# A nanobody against a staphylococcal bacteriocin transporter

The starting design, a 113-residue nanobody, sat across several strands and an adjoining loop of a Staphylococcus bacteriocin transporter, touching it with all three CDRs and part of the framework.

Target sequence: MKKYVARTIIIATLLLGMGTTTIANAYEWAEGGKWSHGIGSTYVWSYYTHNSYGHDSTAIGKYRSDSGYTTAGKQARASAKKAWWGNQAYYRVY

Starting nanobody: QVQLQESGGGLVQPGGSLRLSCAASGTDFDIPEMGWYRQAPGKERELVASINYNGDADYAESVEGRFTISRDNVKNTLYLQMNSLKPEDTAMYYCRDDQNDSWGQGTQVTVSS

Co-folded model of the target and the binder:
């Protein structure tokens, strides 16, 4: 029997950046990897690195940005121009 | 902790050029977005230009076409090429790392005849 280990996708944060708000975030440990996400002056981003499993990241602002499949040990990077409402950041571990 | 150091400011005549640099050190993670800000005496600090890790850049309307932001991701160094400088560009210029909410100490740019 072959079984793929499915990992829970953690949808962090709906975080509401009014156009004048800058939110600084350090990375956090998430599902065994390092997750950097936030809303800066111009961009919403989701950067994620897992050293053991393939992974990806997604940022949604004015548009959706996907890192694509990223091998263990490499950083997945997604960013998009921020929207004044509804910015989102995601990661997924395979 | 991330540390930022700006350099390259100075006194220049109108129409002149300067190139600012900002060296980032102490980071354990690649910096997703960096930016240049400026503050003139008595005014609020304002965004001049920003750039993400992929090199996508955005500019304040007042500097678009005259300033160019760039970054070297190997050195974690941020640059601002400032051309066609005007007296209105006179300000203290600050580098910022949006991930860590870190600011440099600033470098003064003065445009005066």
């Amino acid at each position: 029997m072959k079984k793929y280990v499915a990992r829970t996708i953690i949808i962090a944060t709906l975080l509401l950046g009014m156009g004048t708000t800058t939110i600084a975030n350090a990375y956090e440990w998430a599902e065994g990897g390092k997750w950097s996400h936030g809303i800066g002056s111009t961009y919403v981003w989701s950067y994620y690195t897992h050293n053991s499993y393939g992974h990806d990241s997604t940022a949604i602002g004015k548009y959706r940005s996907d890192s694509g499949y990223t091998t263990a040990g490499k950083q997945a990077r997604a960013s998009a121009k921020k929207a004044w409402w509804g910015n989102q950041a995601y990661y997924r571990v395979y | 902790q991330v540390q930022l150091q700006e350099s390259g400011g100075g006194l220049v005549q109108p129409g002149g050029s300067l190139r600012l640099s900002c060296a980032a050190s102490g980071t354990d993670f690649d910096i997703p977005e960096m930016g240049w800000y400026r503050q003139a005496p008595g005014k609020e600090r304002e965004l001049v230009a920003s750039i993400n890790y992929n090199g996508d850049a955005d500019y304040a309307e007042s500097v678009e076409g005259r300033f160019t932001i760039s970054r070297d991701n190997v050195k974690n160094t941020l640059y601002l090429q400032m051309n066609s400088l005007k007296p209105e560009d006179t300000a203290m210029y600050y580098c910022r790392d949006d991930q860590n909410d870190s600011w440099g100490q600033g470098t003064q740019v003065t445009v005066s005849s």

Numbering runs sequentially along each chain and follows no antibody scheme. The binder's CDR1 lay against the target's Gly40 to Tyr43 stretch and the rings of Trp45 and Tyr47. CDR2 gathered around target Thr42 and Tyr43, while CDR3 reached Ser36, Ser41 and Trp45. All structures and changes in binding described here were computed, and none was checked by experiment.

## CDR1 and CDR3 around the target's loops

With Glu33Lys, the first candidate, recognition of the target was predicted to deteriorate. The binder's glutamate had hydrogen-bonded to the backbone of target Ser41, Thr42 and Tyr43, and the lysine variant could not be placed reliably. A carboxylate can accept bonds from backbone amides and lysine cannot, which may explain the loss.

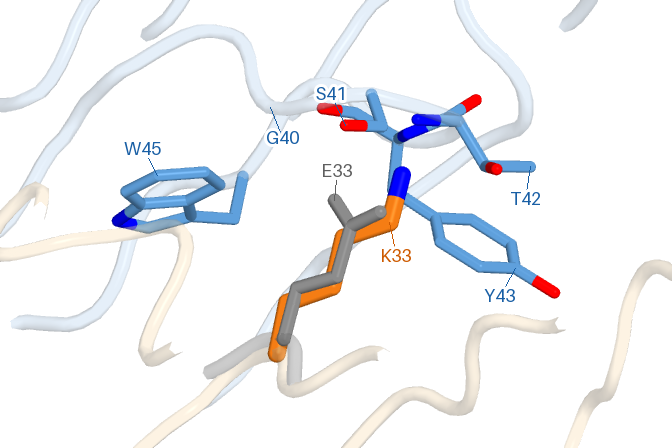
Glu33Lys laid onto the earlier design's pose near target Ser41, Thr42 and Tyr43, with the old side chain gray, the new one orange and target residues blue. In every panel, a dashed line is a polar contact in that particular model; the discussion ignores those that don't recur across predictions.

Introduced into the parent sequence, the best design so far, Asp101Leu produced no net change in predicted binding. This CDR3 aspartate had no steady partner. Leucine reached target Thr22, but binder Asp30 lost its salt bridge to target Arg77, perhaps cancelling the benefit. The replacement was not kept.

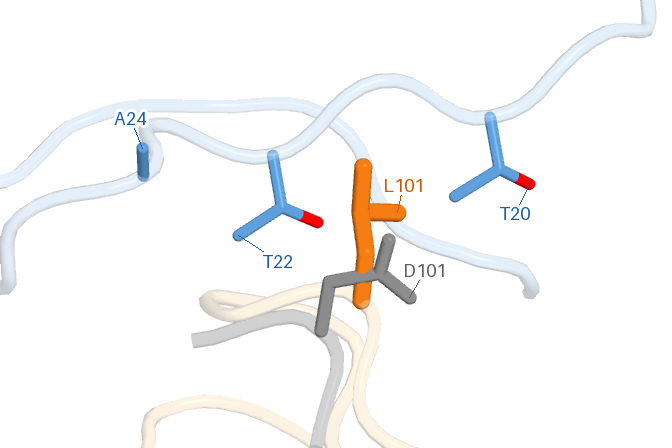
Asp101Leu beside target Thr20, Thr22 and Ala24.

With Gln99Pro, computed affinity increased. The CDR3 glutamine had hydrogen-bonded to target Ser36 and leaned on Trp45; proline gave up that bond, kept Trp45 and added Asn25. Elsewhere, the backbones of binder Ser50 and Ala57 gained bonds to target Tyr43 and Lys81, respectively. Proline probably suited the aromatic surface while stiffening the loop, and this candidate became the parent sequence.

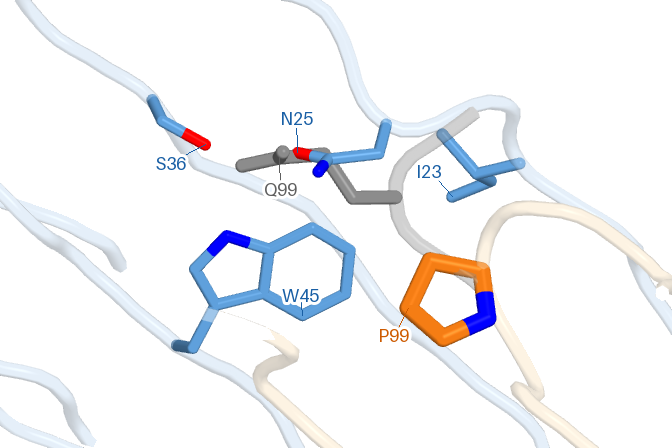
Gln99Pro among target Asn25, Ser36 and Trp45.

## Around target Ser41, Tyr43 and Trp45

Asn52Gln was expected to impair binding. In CDR2, the asparagine had rested on target Tyr43 and hydrogen-bonded to Ser79. Glutamine gave no dependable model of the complex, but its extra methylene may have carried the amide beyond its partner.

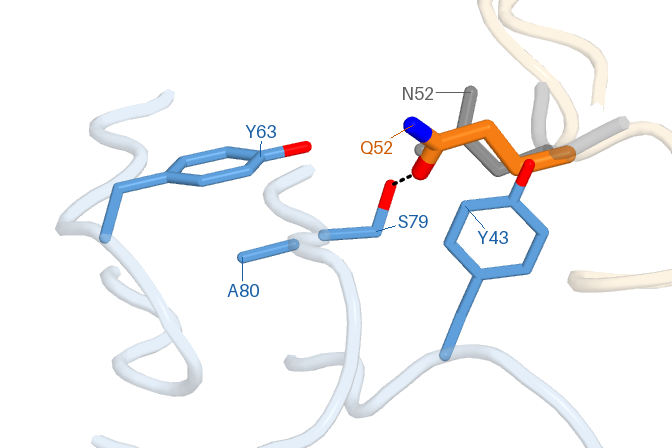
Asn52Gln near target Tyr43, Tyr63 and Ser79.

With Asp56Leu present, the binder's modelled hold loosened. The CDR2 aspartate had bonded to target Tyr43 through its backbone, which leucine could in principle also do. The variant's placement was uncertain, and the contacts did not explain the loss.

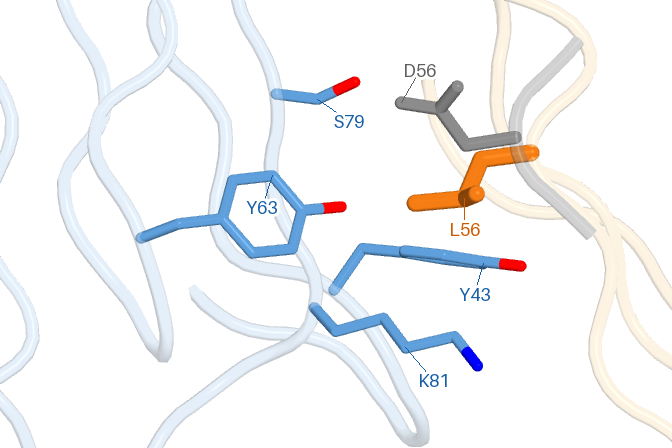
Asp56Leu near target Tyr43, Tyr63 and Lys81.

In terms of predicted binding, Pro99Leu was a step backward. Proline had fitted against target Asn25 and Trp45, whereas leucine left the complex poorly defined. Hydrophobicity alone seemed insufficient here, pointing to the ring's compactness or rigidity.

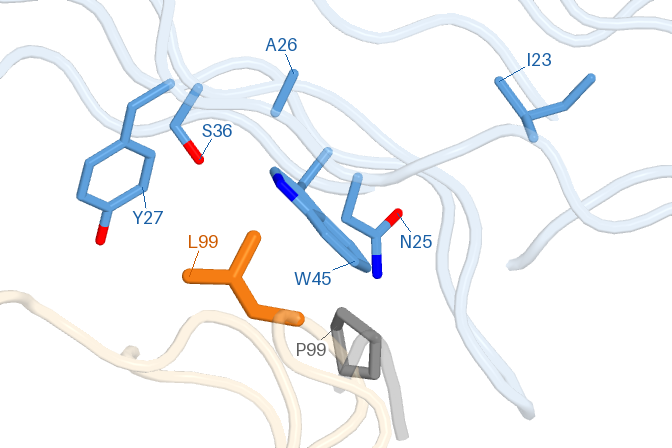
Pro99Leu among target Asn25, Tyr27, Ser36 and Trp45.

When Asp56Thr was made, predicted recognition deteriorated sharply. No trustworthy arrangement emerged to show whether the backbone bond to target Tyr43 survived. Threonine is polar but uncharged and branched, so either aspartate's charge or its influence on the CDR2 turn may have mattered.

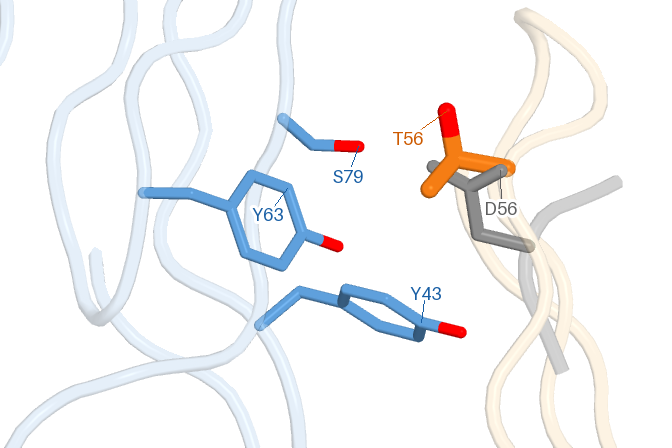
Asp56Thr beside target Tyr43, Tyr63 and Ser79.

Introduced into the parent sequence, Asp98Gly produced a loss in computed binding. The CDR3 aspartate had lain against target Gly40 and Ser41, hydrogen-bonding to the serine's backbone and side chain. Glycine made no lasting contact, and binder Arg96 lost its bond to that serine, although Glu33 gained one. Lost contacts and a floppier loop were both plausible causes.

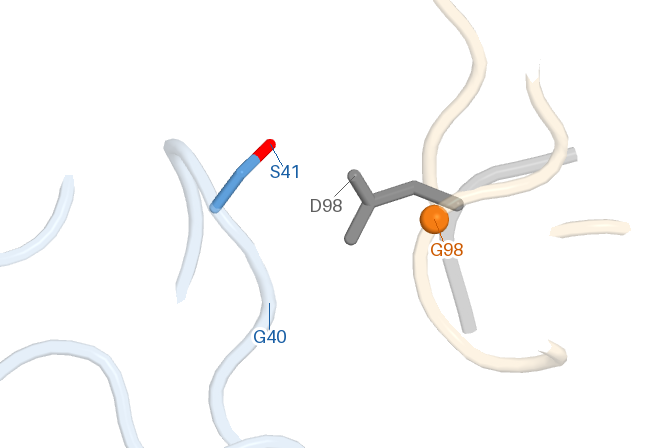
Asp98Gly opposite target Gly40 and Ser41.

With Pro32Met, expected affinity decreased steeply. This CDR1 proline had nestled against target Trp45 and Tyr47, and the methionine variant found no convincing seat. A long, flexible chain presumably reproduced neither the ring's fit nor its restraint on the backbone.

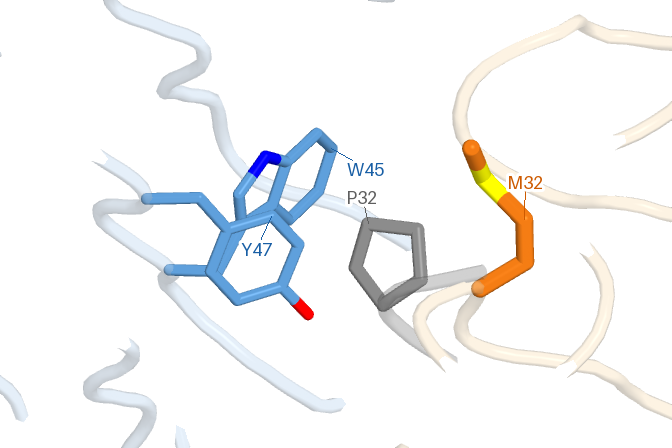
Pro32Met against target Trp45 and Tyr47.

Asp56Ser was predicted to impair binding severely. The parent's backbone bond to target Tyr43 again gave way to an uncertain complex. Since small, unbranched serine also fared badly, bulk could not be the common cause. Leucine, threonine and serine all lacked the carboxylate, which made it the likelier requirement.

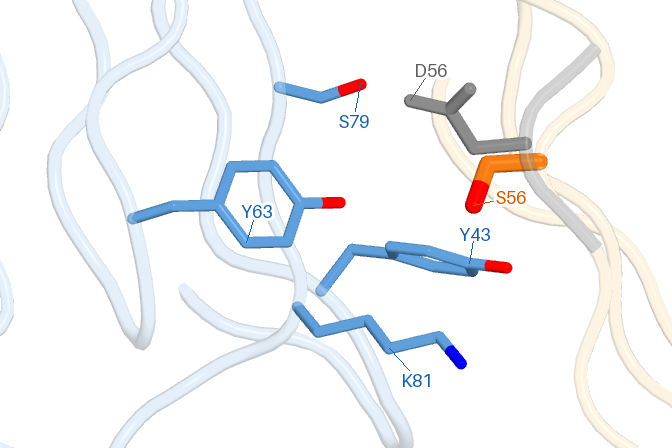
Asp56Ser near target Tyr43, Tyr63 and Lys81.

Once Ser50Leu was present, the modelled hold loosened greatly. The CDR2 serine had sat close against target Thr42 and Tyr43, hydrogen-bonding to both. The variant could not be positioned with confidence; leucine removed the hydroxyl and probably crowded a tight spot.

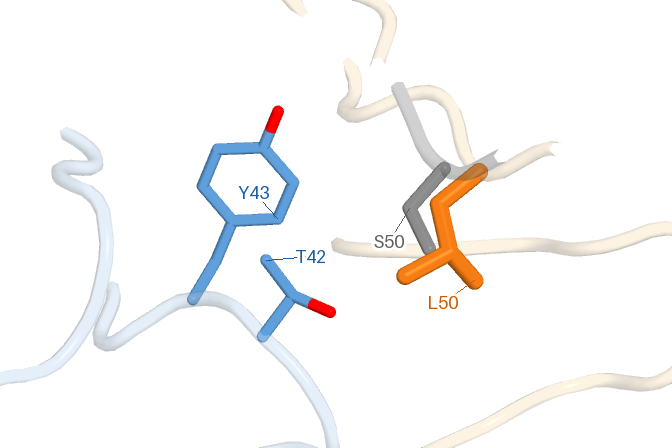
Ser50Leu beside target Thr42 and Tyr43.

## The strand face from Tyr47 to Ser79

In terms of predicted binding, Glu33Asp was an improvement, and it joined Pro99 in the parent sequence. Glutamate had gripped the target backbone from Ser41 to Tyr43. With the shorter aspartate the nanobody shifted, so that the residue still touched target Tyr43 but hydrogen-bonded to Tyr47 and Ser79.

The backbones of binder Asp30 and Ile31 gained bonds to target Arg77, and binder Phe29 settled on target Gln75. These additions apparently outweighed the losses, which included the contact of binder Pro32 with target Trp45. Removing one methylene had rearranged much of CDR1's footing.

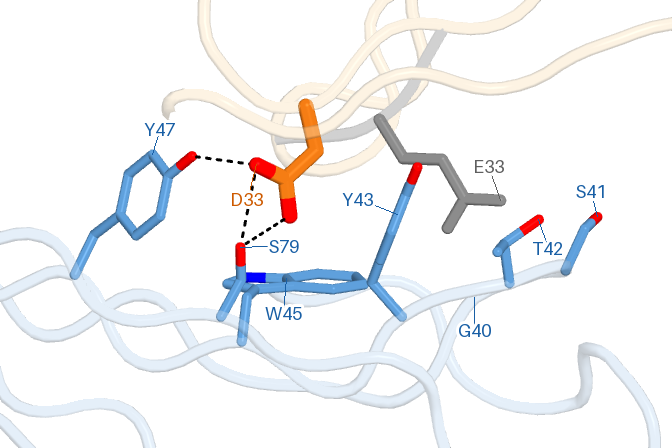
Glu33Asp with target Ser41, Thr42, Tyr43, Tyr47 and Ser79.

When Tyr53Phe was made, predicted recognition continued essentially unaltered, and tyrosine was retained. Either CDR2 ring covered target Arg77, Ala78 and Ser79, but phenylalanine lacked the hydrogen bond to the Arg77 backbone. The ring's packing therefore seemed to matter more than the hydroxyl.

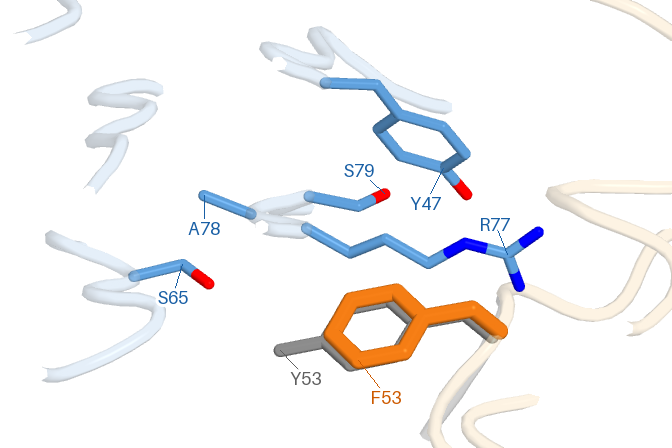
Tyr53Phe over target Arg77, Ala78 and Ser79.

Placed in the parent sequence, Asp33Trp produced a large loss in computed binding. The hydrogen bonds to target Tyr47 and Ser79 disappeared, and the nanobody adopted a different orientation, with tryptophan against Arg77 and Ala78. The indole was probably too bulky for aspartate's polar niche.

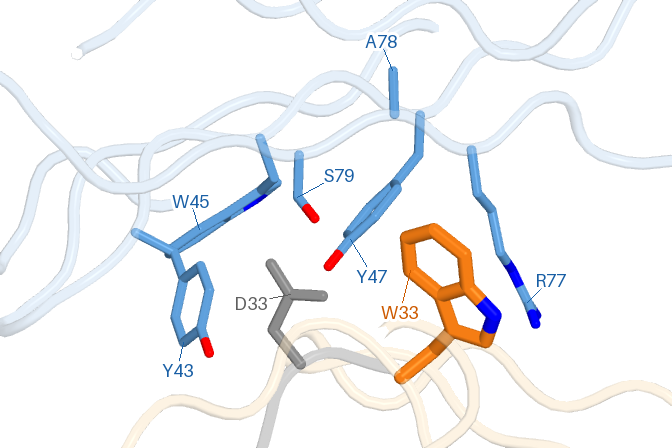
Asp33Trp with target Tyr47, Arg77, Ala78 and Ser79.

With Pro99Glu, expected affinity fell heavily. In the shifted parent, proline had rested on target Trp45 and Tyr47. Glutamate kept both contacts and added hydrogen bonds to target Asn25, Tyr27 and Ser36, while binder Ile31 lost its bond to target Arg77. The new bonds may not have repaid the cost of stripping water from a charge and freeing the loop.

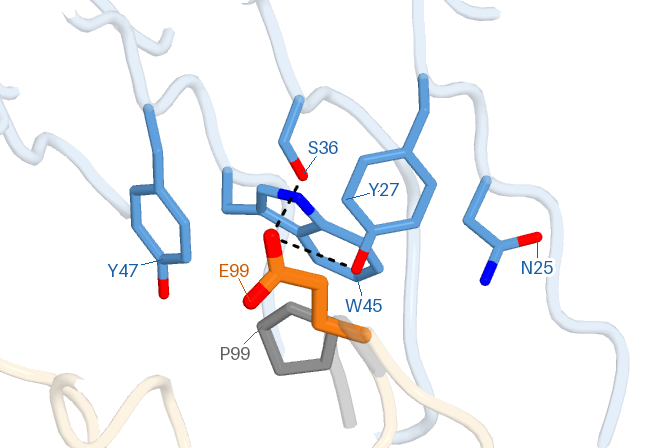
Pro99Glu among target Asn25, Tyr27, Ser36, Trp45 and Tyr47.

Asn52Val impaired modelled binding. Valine still touched target Tyr43 but lost the hydrogen bonds to it and to Ser79, and nearby binder Ser50 lost contacts with target Thr42 and Tyr43. Together with the glutamine result, this suggested that the site needed a polar group at asparagine's reach.

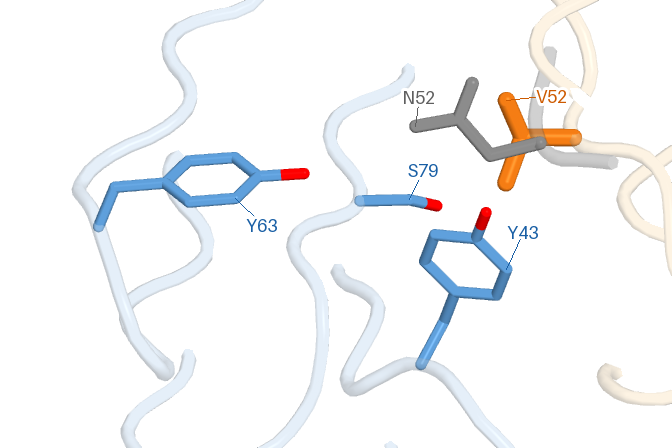
Asn52Val near target Tyr43, Tyr63 and Ser79.

## The CDR3 rim

With Asp98Glu present, the binder's predicted hold tightened, and the replacement was kept. By then this position had left target Ser41, and aspartate and glutamate alike only grazed Trp45. The direct contacts offered no explanation for the gain.

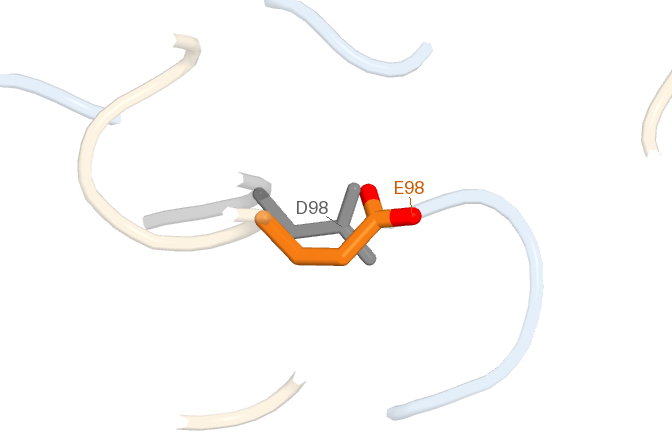
Asp98Glu, with no target residue close enough to be drawn.

## The assembled interface

The best design carried Glu33Asp, Asp98Glu and Gln99Pro. It was predicted to bind far better than the start, through a confidently modelled interface.

Final nanobody: QVQLQESGGGLVQPGGSLRLSCAASGTDFDIPDMGWYRQAPGKERELVASINYNGDADYAESVEGRFTISRDNVKNTLYLQMNSLKPEDTAMYYCRDEPNDSWGQGTQVTVSS

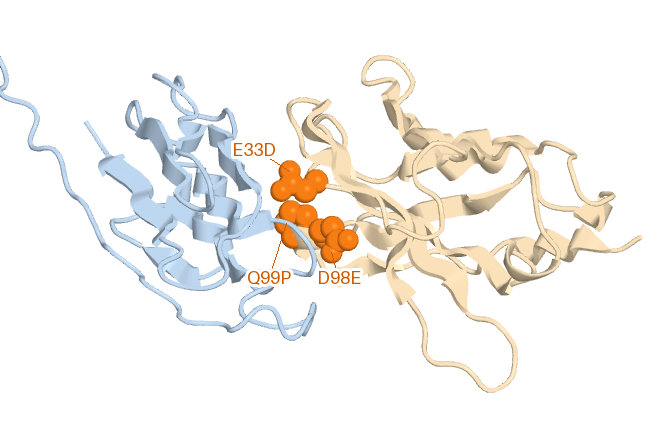
The whole final complex, with the target pale blue, the binder pale orange and the replaced side chains Asp33, Glu98 and Pro99 as orange spheres.

The predictions favored compact, rigid residues against the target's aromatic rings, with binder Pro32 on Tyr47 and Pro99 on Trp45 and Tyr47. Around target Thr42, Tyr43 and Ser79, they favored short hydrogen-bonding side chains, namely the binder's Asp33, Ser50 and Asn52. At binder position 53, either tyrosine or phenylalanine served to cover the target strand from Arg77 to Ser79.

Aspartate was preferred at binder position 56, which in the final model bonded to target Tyr63 and, like binder Asp58, formed a salt bridge with target Lys81. Glutamate was preferred at position 98, for unclear reasons. The changes to avoid, by these predictions, were added bulk at 33, 50 or 52, loss of the amide at 52 or the acid at 56, and a flexible side chain in place of either proline.